# A minibinder against an ASCH domain-containing protein

The binder covers a surface built from short strands, the end of a helix and neighbouring loops, where basic side chains sit beside aromatic ones and exposed backbone. The target is an ASCH domain-containing protein from the TACK group, and the binder has 74 residues.

Target sequence: MAGRKPLNFSKEYKQKILSGEKRSTIRLRTSLKLGEIVEVNVGGEKIGTAQIVKVERKRLEQLTDNDARQDGFRNVKELLRALRKHYGKLPRNAEVYILGFKFKAKGRRRKKG

Starting binder sequence: QNYFIIIFISIEIENESDIESGIKSAVYKSLDKLKLTKGKFRVIVRDKKSGKTYIYDVEAELLDDGVKLRLKRL

Backbone model:
């Protein structure tokens, strides 16, 4: 019960996480540590677990196209638009955390079975 | 009992197209600083370009990956 912290996502990211296209998330704050196993919830639905494999702090202005692709976006411009949608206008020097994760889906056959 | 707490914020924006984005970032910062997951705000917004002032009632909920707003201009 007191084991796993959640990692929650907006519902729009479900397919990108399931497909492996989205392998990171960018947050303004985090308590998650490297190696930690978390419950993955998308739109309030638990879809599996993930192990945190990267915790990197960057300024918003330091995000790259490679960071964006790992996060499920084509380039940094699209990533920044998504962050502004989620958090509003952020200063260029705002610090963000890049949380890289290895996702593991729930055994859907067992759960439904 | 928390339904009587309204947080007052003043912000300045460069033009009217920045109102929602400015409100969102200001209420996010306030919720985070106060360790709250939800809050009601009254936000006074000054538009630098026009000199006009706007007042919004804002209901905000902190999400893991952002903040959700409900805005009403007074």
């Amino acid at each position: 019960m007191a084991g796993r912290k959640p990692l929650n996502f907006s519902k729009e990211y479900k397919q990108k996480i399931l497909s492996g296209e989205k392998r990171s998330t960018i947050r303004l704050r985090t308590s998650l540590k490297l190696g930690e196993i978390v419950e993955v919830n998308v739109g309030g639905e638990k879809i599996g677990t993930a192990q945190i494999v990267k915790v990197e702090r960057k300024r918003l202005e330091q995000l790259t196209d490679n960071d964006a692709r790992q996060d499920g976006f084509r380039n940094v411009k699209e990533l920044l638009r998504a962050l502004r949608k989620h958090y509003g206008k952020l200063p260029r020097n705002a610090e963000v955390y890049i949380l890289g994760f290895k996702f593991k889906a729930k055994g859907r056959r067992r759960k439904k079975g | 009992q928390n339904y009587f707490i309204i947080i007052f914020i003043s912000i300045e924006i460069e033009n009217e197209s920045d109102i929602e984005s400015g409100i969102k970032s200001a209420v996010y910062k306030s919720l985070d600083k106060l360790k709250l997951t939800k809050g009601k705000f009254r936000v006074i917004v000054r538009d630098k370009k026009s000199g006009k002032t706007y007042i919004y009632d804002v209901e905000a909920e902190l999400l893991d990956d952002g903040v959700k707003l409900r805005l009403k201009r007074l």

The binder's helix 1 lies along the target from Arg84 to Lys89 and reaches target Leu28 and Arg29. A binder loop meets target Asn8 to Ser10 and Arg27, and the adjoining strand 4 touches target His86.

All structures and effects here are computational predictions, evaluated at the interface rather than measured. Every mutation is in the binder, and each variant is compared with the baseline, the best design up to that point.

## Strand 2 and the face of helix 1

K40R replaces a strand 2 lysine that has no lasting contact with the target. The modelled interaction is essentially unchanged. Arginine keeps the charge and makes no steady contact either, and the baseline retains lysine.

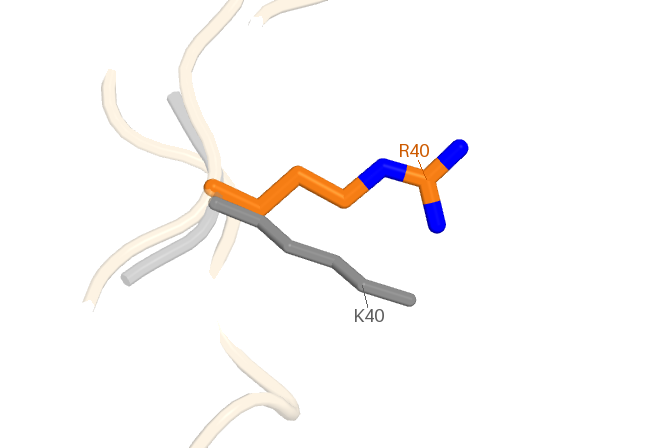
K40R, with no target residue near enough to draw; in the close-ups, old side chains are gray, new ones orange and target residues blue. Each close-up shows one of several predicted models, with close polar atoms joined by dashes; a bond that most other predictions lack is treated as absent in the text.

The next variant combines S21Q, Y28V, L62Q and D64S. Ser21 hydrogen-bonds to target Arg84 and the Lys89 backbone, Tyr28 rests against target Leu28 and Tyr87, and Leu62 grazes target Arg29. Asp64 bonds to the target's Asn8 backbone and forms a salt bridge with its Arg27. The modelled interface deteriorates sharply, and the binder has no reliable placement. Losing both an aromatic ring and a charge pair could explain this, though the four effects cannot be separated.

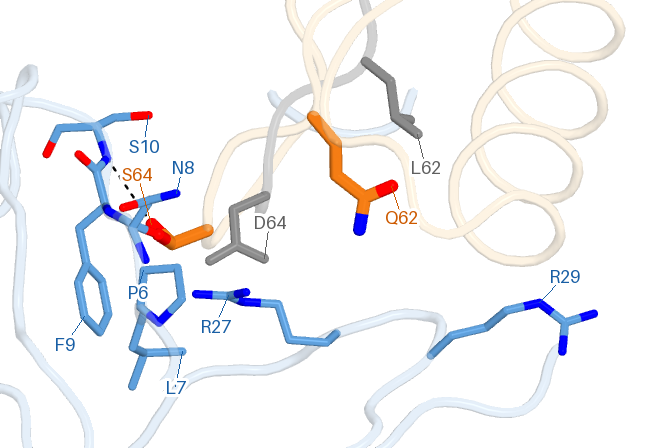
D64S and L62Q, with target Asn8, Arg27 and Arg29 among the residues drawn.

D18A, K24R, S25P and L62G come together. Asp18 pairs with target Arg84, Lys24 bonds to the target's Lys85 backbone and lies against its Tyr87 and Gly88, and Ser25 meets target Gly88 and Lys89. Leu62 lightly touches target Arg29. The set is predicted to destabilize the complex severely, leaving its arrangement uncertain. Proline lacks the amide hydrogen that a helix relies on, and alanine cannot form a salt bridge, so there is more than one plausible cause.

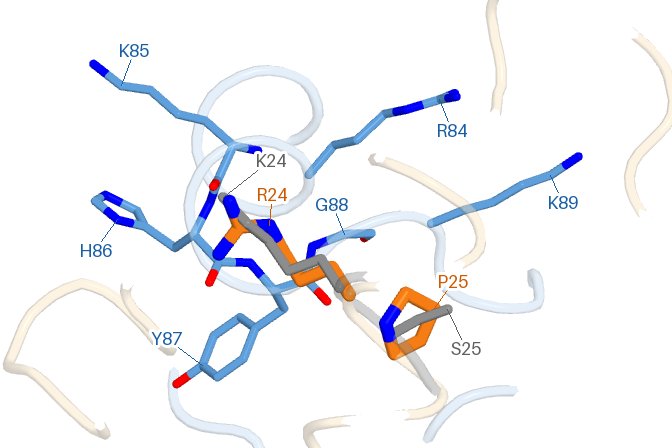
S25P and K24R laid onto the baseline pose, beside target Arg84 to Lys89.

## Strand 4 and its neighbours

L69M changes a strand 4 leucine with no persistent target contact. The modelled interaction gets stronger, and this variant becomes the baseline. Met69 does not engage the target either, so contacts do not explain the gain. A flexible hydrophobic side chain may adjust packing within the binder.

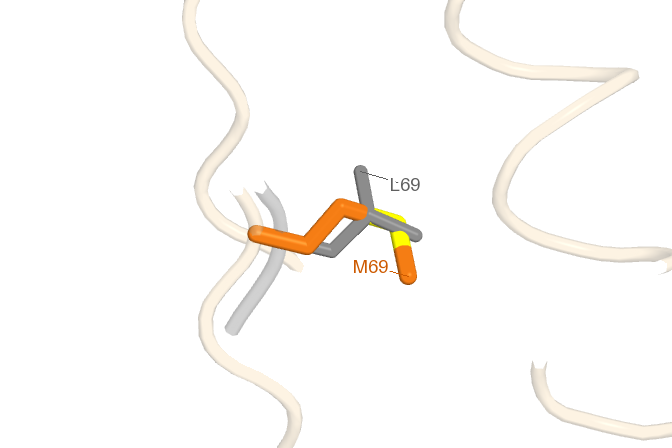
L69M, with no target residue close enough to appear.

On the same strand, V67E alters a valine whose backbone hydrogen-bonds to the backbone of target His86. Predicted binding weakens drastically, with no trustworthy docked structure. Glutamate could in principle make the same backbone bond, so the effect is probably indirect. Valine is branched, hydrophobic and well suited to strands, and it may hold this segment in shape.

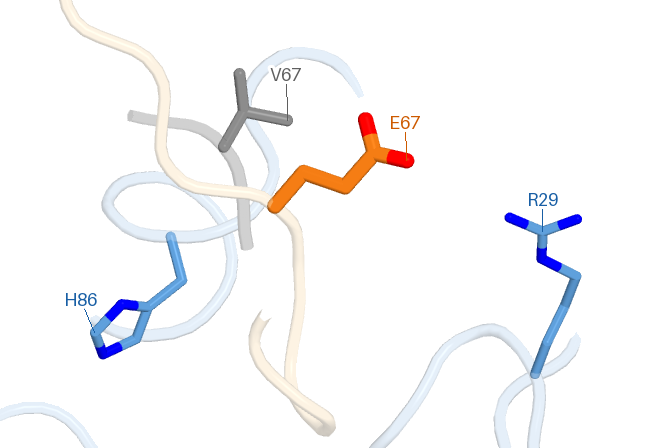
V67E with target Arg29 and His86.

S21F, K24A, D64R and G66T are made together. Ser21 and Lys24 bond to the target's Arg84 to Lys89 stretch, Asp64 pairs with target Arg27, and Gly66 skims target His86 and Tyr87. The modelled interface deteriorates badly, and no convincing pose emerges. Arginine at 64 would face another positive charge, and the larger residues at 21 and 66 may crowd the target, but none is tested alone here.

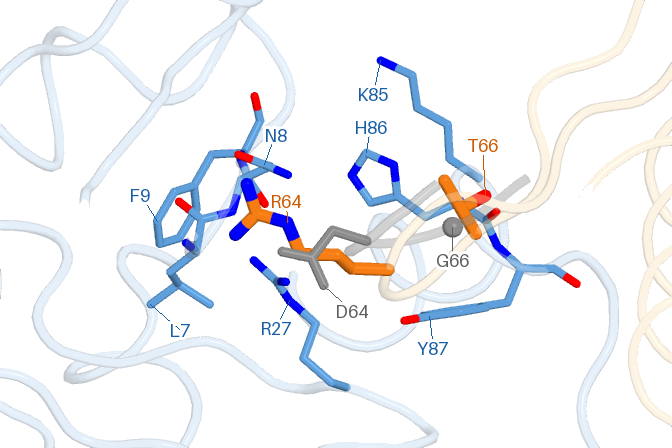
D64R and G66T placed on the baseline pose, with target Asn8, Arg27, His86 and Tyr87.

## Along helix 1

Y28F removes the hydroxyl from the ring that lies against target Leu28 and Tyr87. The modelled interface neither improves nor deteriorates appreciably, so the baseline keeps tyrosine. Phe28 meets the same partners, which suggests that the ring supplies the useful packing and the hydroxyl adds little.

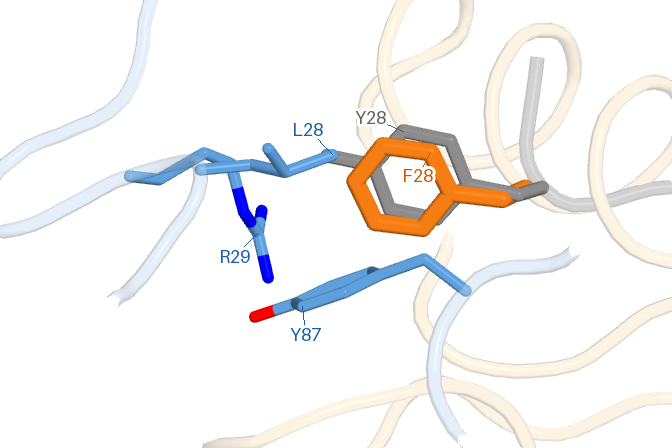
Y28F with target Leu28, Arg29 and Tyr87.

S17D puts a negative charge on a helix position that makes no steady target contact. Predicted binding stays about level, and Ser17 remains. Asp17 finds no regular partner either, so an acid near this basic surface apparently offers little unless it reaches a particular side chain.

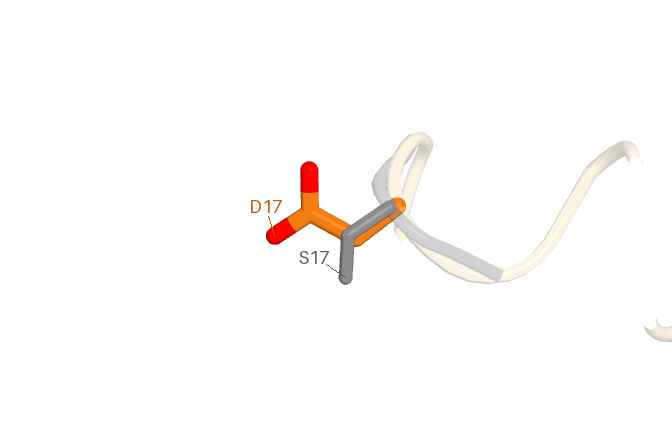
S17D, with no target residue within drawing range.

Another variant carries S21V, D32T, G66D and V67A. Ser21 bonds to target Arg84 and Lys89, Asp32 forms a salt bridge with target Arg29, and Gly66 and Val67 lie by target His86, the valine bonded through its backbone. The modelled interaction gets much weaker, and the binder's position is unresolved. A hydroxyl, a charge pair and possibly some strand support go at once, and any of these losses may contribute.

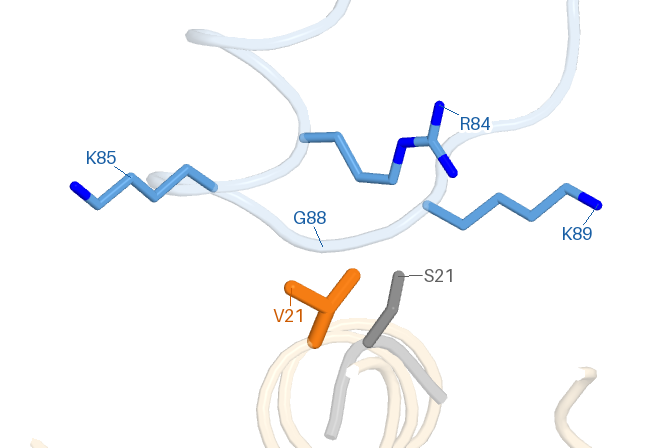
S21V with target Arg84, Lys85, Gly88 and Lys89.

D32S changes only the aspartate paired with target Arg29. This is predicted to weaken binding. Ser32 just brushes the arginine, and since serine is shorter and uncharged, the missing salt bridge is the likely cost. Asp32 stays.

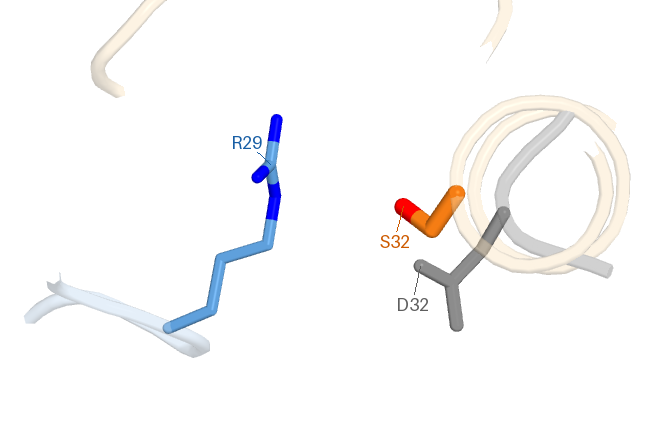
D32S beside target Arg29.

D32S then appears with I13L, K24A and K72E. Ile13 and Lys72 sit in strands without steady target contacts, while Lys24 bonds to the target's Lys85 backbone and Asp32 pairs with its Arg29. The modelled interface deteriorates greatly, and the docking becomes unreliable. That exceeds the effect of D32S alone, implicating at least one other mutation. Alanine at 24 would lose the lysine's reach, although changes within the binder's fold could also matter.

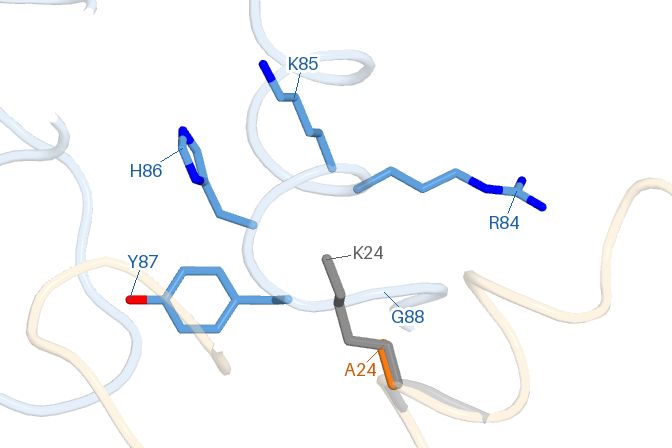
K24A overlaid on the baseline pose, with target Arg84 to Gly88.

S17N, S21A, S25D and Y28F all lie on helix 1. Ser17 has no regular partner, Ser21 and Ser25 bond to the target's Lys89 backbone, and Tyr28 packs against target Leu28 and Tyr87. Together they are predicted to destabilize the complex heavily, and no pose can be trusted. Y28F is neutral alone and position 17 tolerates aspartate, so suspicion falls on 21 and 25, where small hydroxyl-bearing residues may suit the close approach to the target.

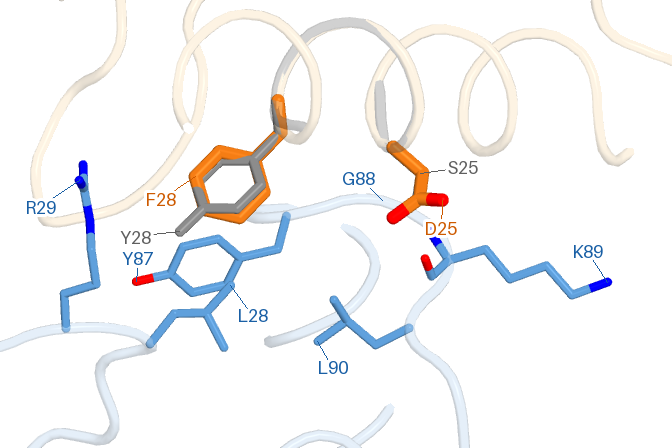
Y28F and S25D superposed on the baseline pose, with target Leu28, Tyr87, Gly88 and Lys89.

## The loop facing target Arg27

D64S is now made by itself. Asp64 lies against target Asn8, bonds to its backbone, and holds target Arg27 through a salt bridge and a backbone hydrogen bond. The modelled interaction gets far weaker, with no dependable placement of the binder. Serine cannot supply the charge, so the carboxylate probably anchors this loop. This mutation could by itself account for the result of the earlier variant containing it.

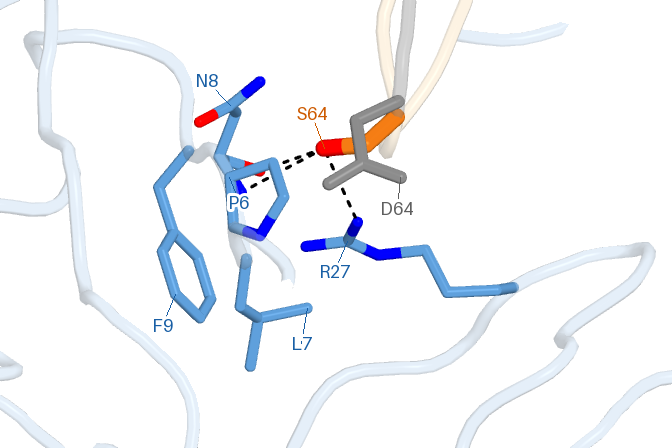
D64S with target Pro6 to Phe9 and Arg27.

Next door, D65E lengthens an aspartate that packs against target Phe9 and Arg27 and bonds to the side chain and backbone of target Ser10. The predicted stability of the complex hardly moves, and the baseline keeps aspartate. Glu65 retains the bond to the Ser10 backbone and now lies against target Tyr13, Arg27 and His86. The new packing seems to offset what is lost.

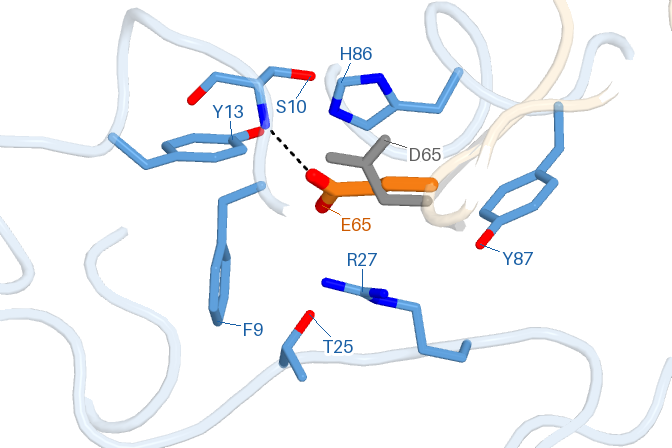
D65E with target Phe9, Ser10, Tyr13, Arg27 and His86.

D18E, S21A, L62E and D65I form the next set. Asp18 and Ser21 both engage target Arg84, Leu62 grazes target Arg29, and Asp65 bonds to target Ser10. Predicted binding weakens steeply, and the model cannot settle on a pose. Isoleucine at 65 lacks the hydrogen-bonding group that aspartate and glutamate share, and alanine at 21 lacks the hydroxyl, but the blame cannot be apportioned.

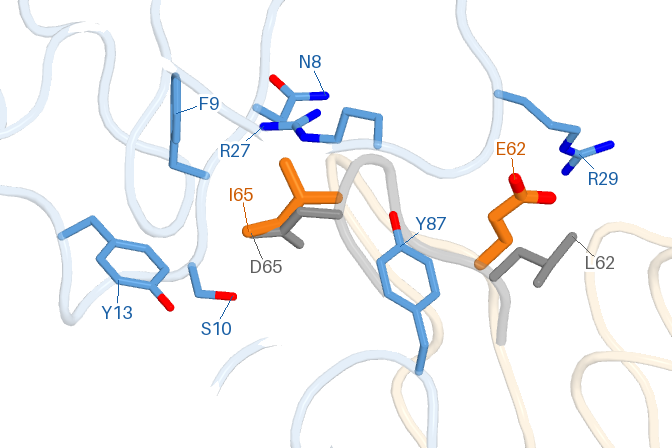
D65I and L62E set onto the baseline pose, with target Phe9, Ser10, Arg27 and Arg29.

## Helix 1 and target Tyr87 to Leu90

S21W, K24E, Y28F and G66Y are combined. Ser21 bonds to target Arg84 and Lys89, Lys24 bonds to the target's Lys85 backbone, and Tyr28 and Gly66 both adjoin target Tyr87, the glycine only lightly. The modelled interface deteriorates markedly, leaving no credible arrangement. Large rings may not fit at 21 and 66, and glutamate cannot donate a hydrogen bond to a backbone carbonyl as lysine can.

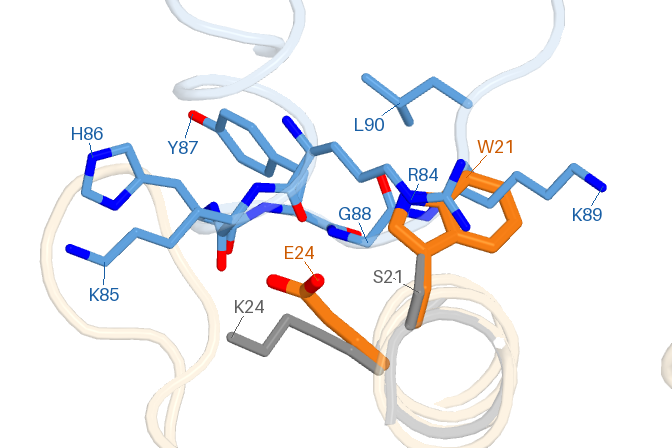
S21W and K24E laid over the baseline pose, with target Arg84 to Leu90.

G22S, Y28F, K29M and L62M also arrive as a group. Gly22 and Lys29 have no steady target contacts, Tyr28 rests on target Leu28 and Tyr87, and Leu62 skims target Arg29. The modelled interaction gets much stronger, and all four are carried forward. Ser22 lightly touches target Lys89, Met29 brushes target Leu90, and Phe28 keeps the ring's contacts. Met62 has no steady partner, while Asp32 gains packing against target Arg29.

These small contact changes do not fully explain so large a gain. Replacing glycine may steady the helix, and removing a lysine may ease repulsion from the basic surface. Y28F does little alone, so the other mutations are probably involved, though none can be singled out.

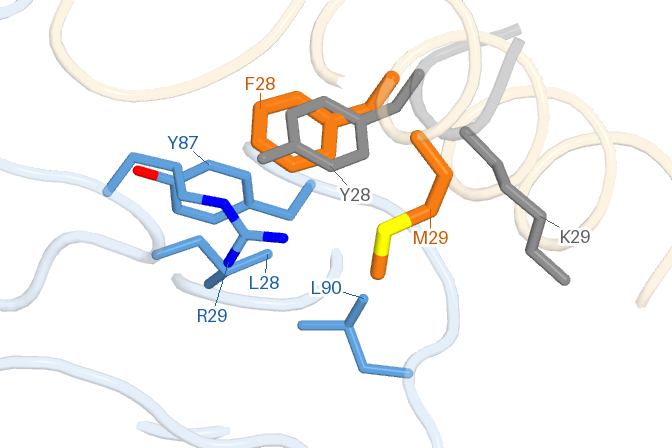
Y28F and K29M with target Leu28, Arg29, Tyr87 and Leu90.

## The whole interface

That variant is the best design of the run, carrying G22S, Y28F, K29M, L62M and L69M. Its modelled interaction is far stronger than that of the starting design, and its interface is predicted with confidence. The main original contacts persist, and Asp18 now pairs with target Lys89 as well as Arg84.

Final binder sequence: QNYFIIIFISIEIENESDIESSIKSAVFMSLDKLKLTKGKFRVIVRDKKSGKTYIYDVEAEMLDDGVKMRLKRL

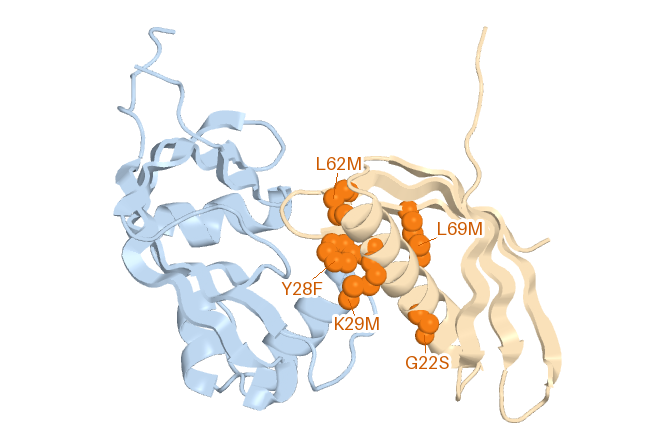
The final complex, with the target pale blue, the binder pale orange and side chains that differ from the start as orange spheres.

The predictions favor acids placed directly against the target's arginines. Binder Asp64 facing target Arg27 is the clearest case, followed by Asp32 facing target Arg29, and serine is a poor substitute for either. Binder position 65 accepts aspartate or glutamate beside target Ser10. Position 28 takes either tyrosine or phenylalanine against target Leu28 and Tyr87, while position 67 prefers valine to glutamate beside target His86.

Along the target's Arg84 to Lys89 stretch, the favored design keeps binder Asp18, Ser21, Lys24 and Ser25, with Gly66 nearby, though these are changed only in combinations. Methionine at binder position 69 helps in the model, as does the group of Ser22, Phe28, Met29 and Met62. The predictions argue against removing the acidic anchors or putting an acid at 67 and, less directly, against proline in helix 1 or bulky residues where the binder runs close to the target's backbone.